Q: How can a binder grip a surface where greasy side chains, which favor burial, lie among charged and polar groups that need partners once water is displaced? That is the problem at this helix-and-loop site, with its adjoining strands, on a BPSL0067 family protein from Oxalobacteraceae.

The target is: MPYTAKKNFTEQAKIFGNGQCVALVRELTGAPASSTWREGDKLVDLLEINAPIAAGTAIATFFDGRYPNWPHGNHAAIFLRWVSNGIEVFHQWKGKAPHRRVLYFGRSQAQTFLRAEHYSVVK

The starting nanobody is: QLQLVESGGGLVQAGGSMRLSCAASRNIDDIIAGWHRQAPGKQRELVAKIFFILTKYADSVKGRFTISRDNTKNTVYLQMNSLKVEDTAVYYCAADDLNRGITYWGQGTQVTVSS

A: Mutations can show which chemistry belongs where. All structures and binding effects here are computed, not measured. Residues are numbered sequentially along each chain, without an antibody scheme.

Q: What happens on changing the binder's isoleucine 32 to leucine, in CDR1?

A: The mutation is predicted to destabilize the complex, so the starting design remains the current lead. Ile32 touches the target's Leu47 and Asn50, whereas leucine reaches only Asn50. Moving the side chain's branch point may loosen the fit.

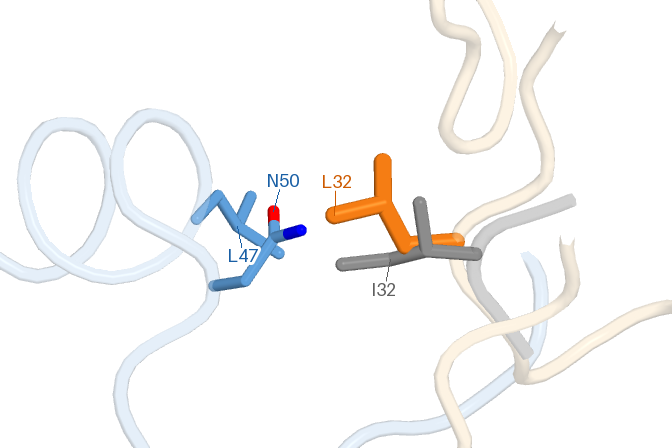
Isoleucine 32 to leucine, with the old side chain in gray, the new one in orange, and target Leu47 and Asn50 in blue. Throughout, dashed lines are the polar contacts of just the one model drawn; a bond that most other predictions lack is treated as absent in the text.

Q: And phenylalanine 52 to glutamine, in CDR2?

A: Strong destabilization is predicted. The ring rests against target Asn85 and Phe105, and glutamine keeps only Asn85. The likely cost is giving up nonpolar contact with Phe105 with nothing to replace it.

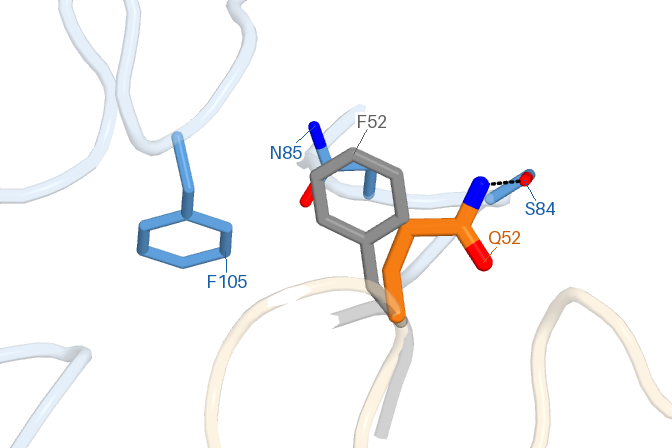
Phenylalanine 52 to glutamine, beside target Ser84, Asn85 and Phe105.

Q: What about lysine 49 to arginine, also in CDR2?

A: This too is predicted to destabilize the complex greatly. Lys49 hydrogen-bonds to target Asn50 and to the backbone of Leu47 and Glu48. With arginine, the binder cannot be placed reliably. The charge is unchanged, so perhaps the broad guanidinium group fits poorly where a compact amine sits.

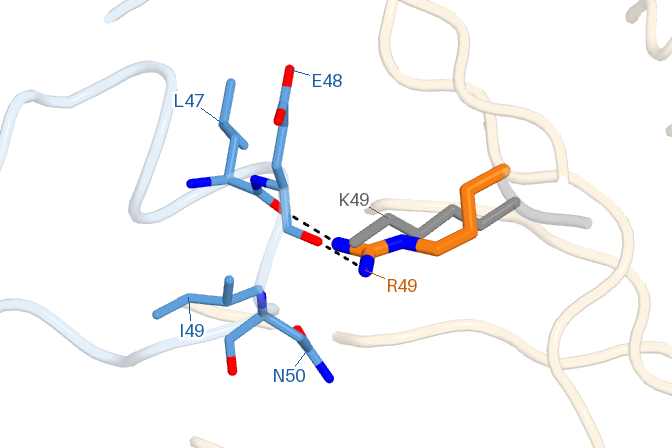
Lysine 49 to arginine, with target Leu47, Glu48, Ile49 and Asn50.

Q: How does phenylalanine 51 to glycine fare?

A: It is predicted to destabilize the complex severely. In CDR2, Phe51 meets a hydrophobic patch formed by target Leu47, Trp82 and Phe105. Glycine has no side chain to cover that patch, which may be why no dependable binding arrangement emerges.

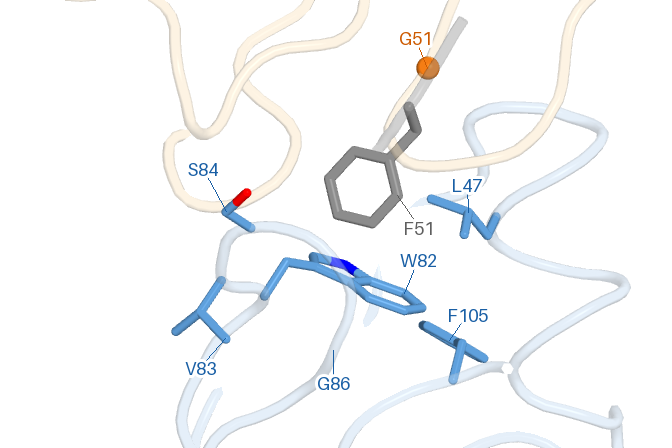
Phenylalanine 51 to glycine, near target Leu47, Trp82 and Phe105.

Q: Suppose a candidate combines aspartate 29 to asparagine, phenylalanine 51 to valine and asparagine 99 to isoleucine?

A: The prediction is a far less stable complex. Besides Phe51's ring, this replaces Asp29, which touches target Ser84, and CDR3's Asn99, which lies against target Arg81 and Trp82 and hydrogen-bonds to the latter's backbone. The new contacts are uncertain, and no single mutation can be blamed.

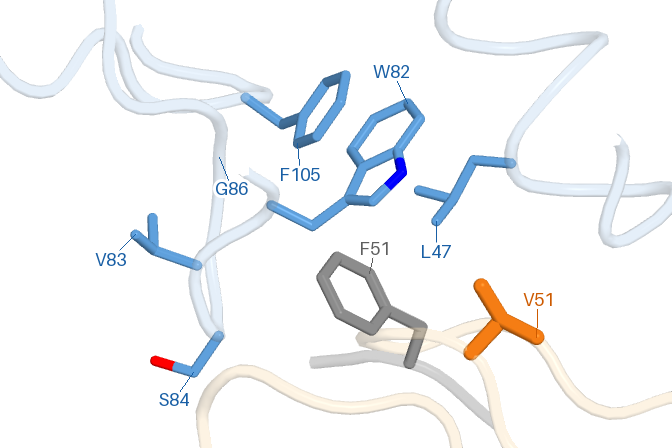
Phenylalanine 51 to valine, near target Leu47, Trp82 and Phe105.

Q: What does glycine 101 to lysine do in CDR3?

A: It is predicted to stabilize the complex, and this candidate becomes the current lead. Glycine has no lasting contact with the target, while lysine leans on target Pro52. Its methylene chain plausibly suits proline's nonpolar ring.

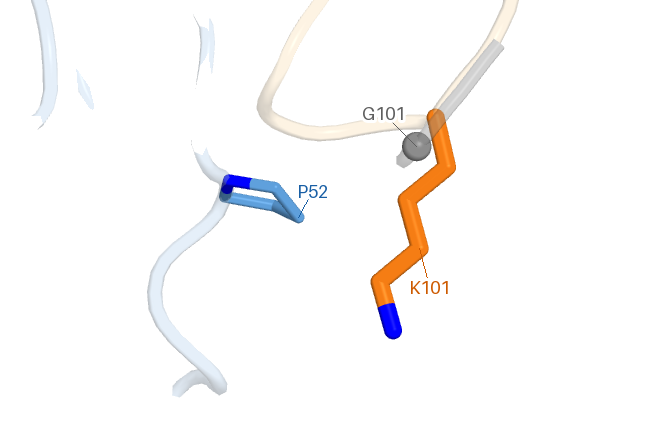
Glycine 101 to lysine, beside target Pro52.

Q: From there, what about aspartate 30 to glutamine, aspartate 96 to threonine and lysine 101 to tryptophan?

A: Together they are predicted to destabilize the complex sharply. Gln30 keeps target Val83 and adds Ser84, but lacks the salt bridge to target Arg81 that Asp30 makes in the current lead. Thr96 preserves a hydrogen bond to target Asn50, and Trp101 touches target Ala54 as well as Pro52. Elsewhere, binder Phe52 gains target Ser84, and binder Leu98 loses target Ala51. These mixed shifts do not clearly explain so large a setback.

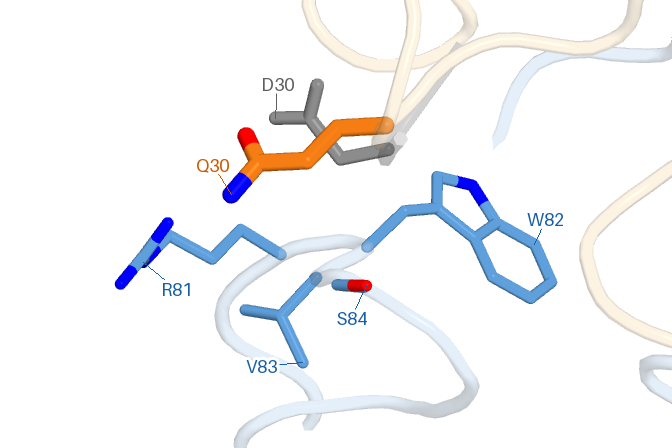
Aspartate 30 to glutamine, with target Arg81, Val83 and Ser84.

Q: And aspartate 30 to glycine on its own?

A: Predicted stability is about the same, and the current lead stays. The salt bridge to target Arg81 disappears, and glycine only grazes Trp82, Val83 and Ser84. That suggests the bridge contributes little, as is common where water competes for the charges.

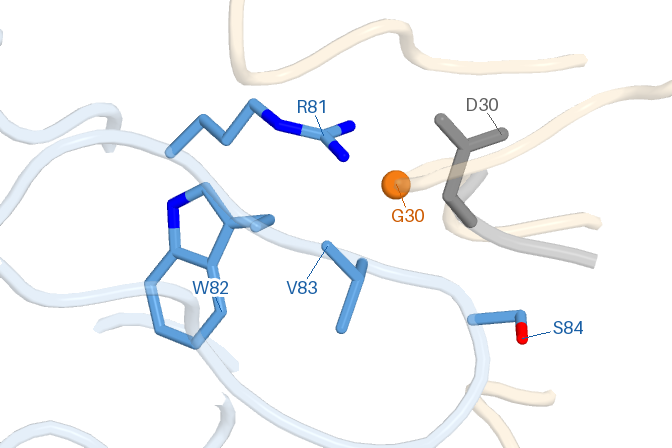
Aspartate 30 to glycine, with target Arg81, Trp82, Val83 and Ser84.

Q: What comes of phenylalanine 52 to serine?

A: Serine is predicted to stabilize the complex, and it joins Lys101 in the current lead. It gives up target Phe105 but hydrogen-bonds to Asn85, while the binder's Ile53 takes over contact with Phe105. Glutamine shows neither compensation, so a small polar residue may both suit Asn85 and leave its neighbor room.

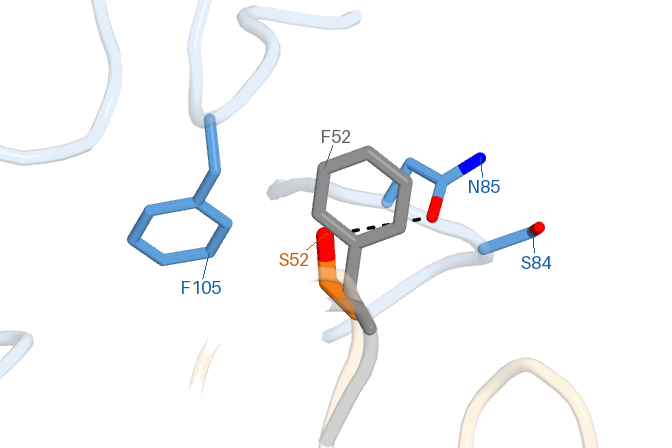
Phenylalanine 52 to serine, beside target Ser84, Asn85 and Phe105.

Q: How about aspartate 30 to serine?

A: The complex is predicted to be about as stable as before, so the mutation is not kept. In this lead Asp30 simply touches target Val83, and serine does likewise.

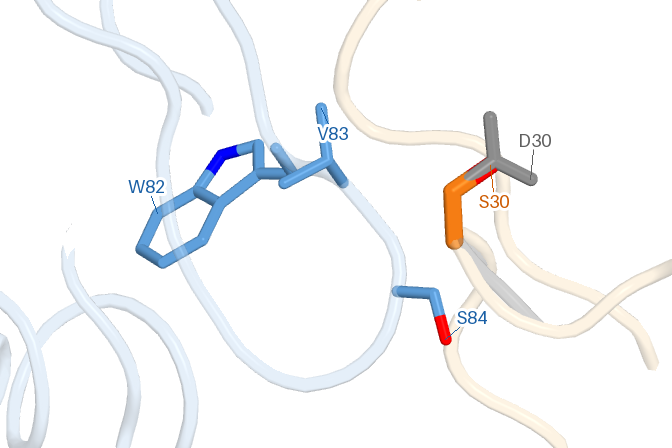
Aspartate 30 to serine, with target Trp82, Val83 and Ser84.

Q: What follows from aspartate 96 to glycine?

A: A large destabilization is predicted. From CDR3, Asp96 sits against target Asn50 and hydrogen-bonds to it. With glycine, the binder has no well-defined position on the target. Losing that polar partner could be responsible, as could a floppier loop.

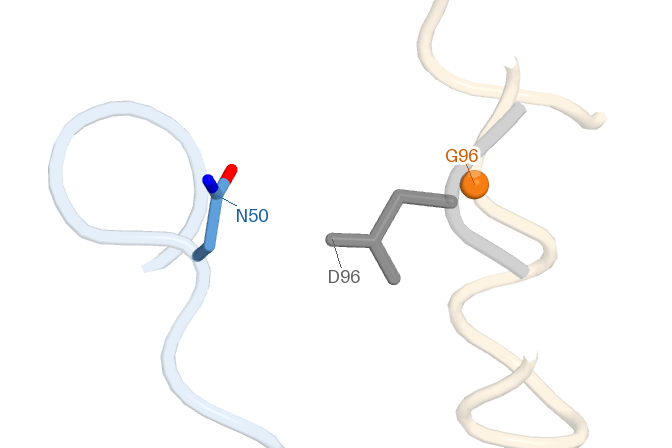
Aspartate 96 to glycine, beside target Asn50.

Q: What if lysine 49 to glutamine, phenylalanine 51 to leucine and serine 52 to threonine come together?

A: That candidate is predicted to destabilize the complex heavily. It alters the residues that hydrogen-bond to the target's helix backbone, Asn50 and Asn85, along with the ring on the hydrophobic patch. No trustworthy bound structure results, and the individual effects cannot be separated.

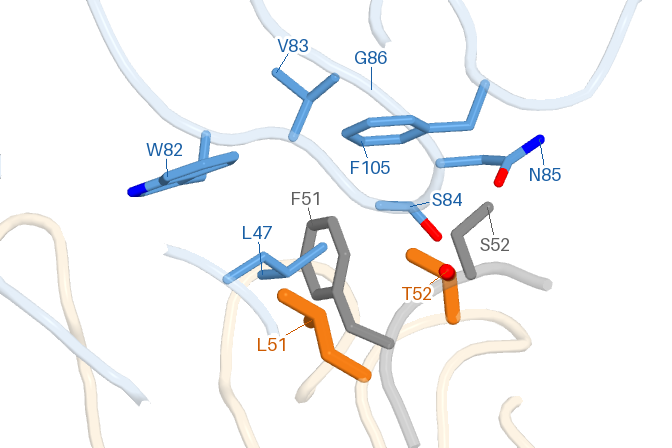
Phenylalanine 51 to leucine and serine 52 to threonine, near target Leu47, Trp82, Asn85 and Phe105.

Q: And lysine 49 to threonine alone?

A: Predicted stability drops steeply, and the binding geometry becomes uncertain. Threonine is uncharged and probably too short to reach the backbone of target Leu47 and Glu48. Taken with arginine, this suggests that both reach and the shape of the tip matter.

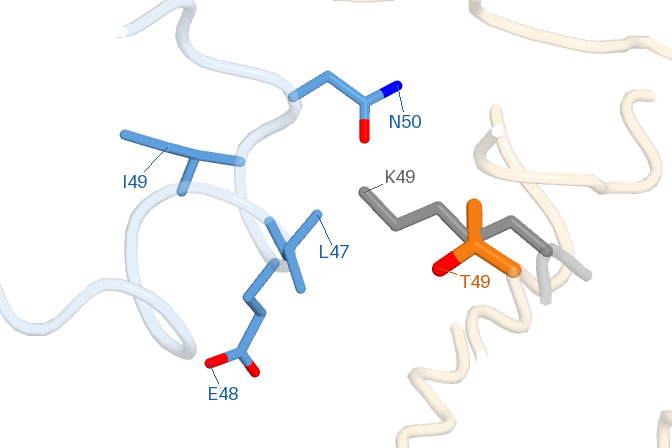
Lysine 49 to threonine, with target Leu47, Glu48, Ile49 and Asn50.

Q: What about isoleucine 31 to methionine, isoleucine 32 to valine and leucine 54 to phenylalanine?

A: The combination is predicted to stabilize the complex, and all three enter the current lead. In CDR2, Leu54 touches only target Phe105, whereas Phe54 also reaches Val44 and Leu47. Val32 keeps target Asn50 but lets go of Leu47, and position 31 makes no persistent contact either way.

Binder Asp30 regains its salt bridge to target Arg81. Binder Lys49 loses its hydrogen bond to target Leu47 and its packing against Glu48, and binder Leu98 parts from target Ala51. Wider hydrophobic coverage by Phe54 may outweigh those losses, but no candidate isolates it.

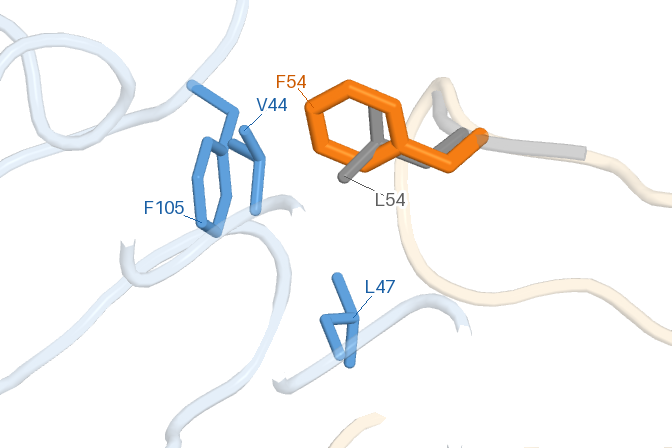
Leucine 54 to phenylalanine, near target Val44, Leu47 and Phe105.

Q: On this background, what does aspartate 30 to serine do?

A: It leaves predicted stability essentially unchanged, so Asp30 stays. Serine retains contact with target Val83 and loses the bridge to Arg81, again implying that this charge pair is dispensable.

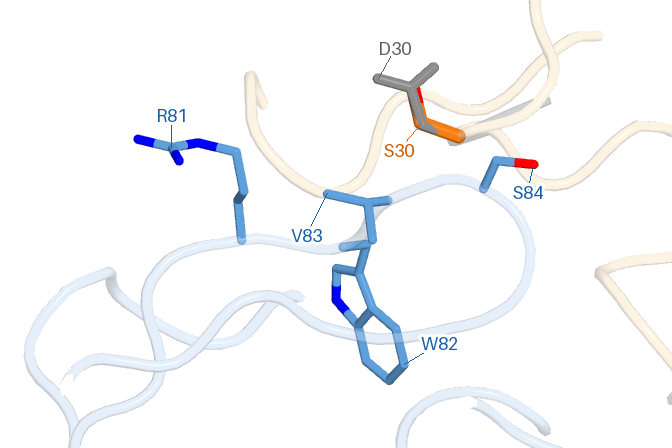
Aspartate 30 to serine, with target Arg81, Trp82, Val83 and Ser84.

Q: And leucine 98 to aspartate, in CDR3?

A: This is predicted to destabilize the complex greatly. Leu98 nestles against target Asn50 and Trp82, while aspartate merely brushes Leu47 and Trp82. The binder's Asp30, Val32 and Phe54 also lose their links to target Arg81, Asn50 and Leu47, respectively. A short, charged side chain is probably costly to bury on this nonpolar surface.

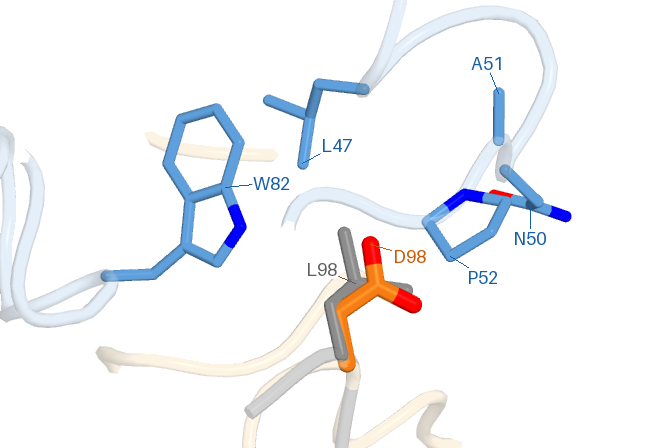
Leucine 98 to aspartate, with target Leu47, Asn50 and Trp82.

Q: Which design comes out best overall?

A: The one carrying Met31, Val32, Ser52, Phe54 and Lys101. It is predicted to form a far more stable complex than the starting nanobody, and its interface is modelled with confidence.

Its sequence is: QLQLVESGGGLVQAGGSMRLSCAASRNIDDMVAGWHRQAPGKQRELVAKIFSIFTKYADSVKGRFTISRDNTKNTVYLQMNSLKVEDTAVYYCAADDLNRKITYWGQGTQVTVSS

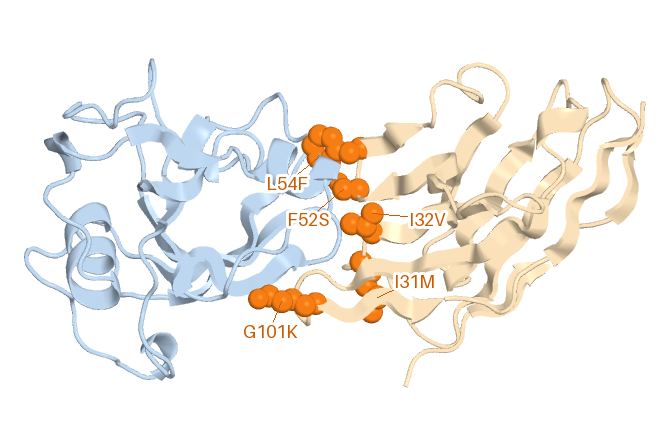
The whole final complex, with the target in pale blue, the binder in pale orange, and side chains that differ from the start as orange spheres.

Q: So what does this target want from a binder?

A: The predictions favor hydrophobic cover over target Val44, Leu47, Trp82 and Phe105, supplied by the binder's aromatic Phe51 and Phe54 and aliphatic Ile53 and Leu98. Around that, they favor well-fitted polar partners: binder Lys49 for the target's Glu48 backbone and Asn50, binder Asp96 for Asn50, and a small Ser52 for target Asn85. Binder Lys101 adds contact with target Pro52. Binder Asn99 hydrogen-bonds to the target's Trp82 backbone, though its contribution is never isolated, and position 30 tolerates glycine or serine.

On the binder, the predictions argue against arginine or threonine at 49, stripping the side chain from 51 or 96, putting a negative charge at 98, or changing 52 in a way that leaves its contact with target Phe105 unreplaced.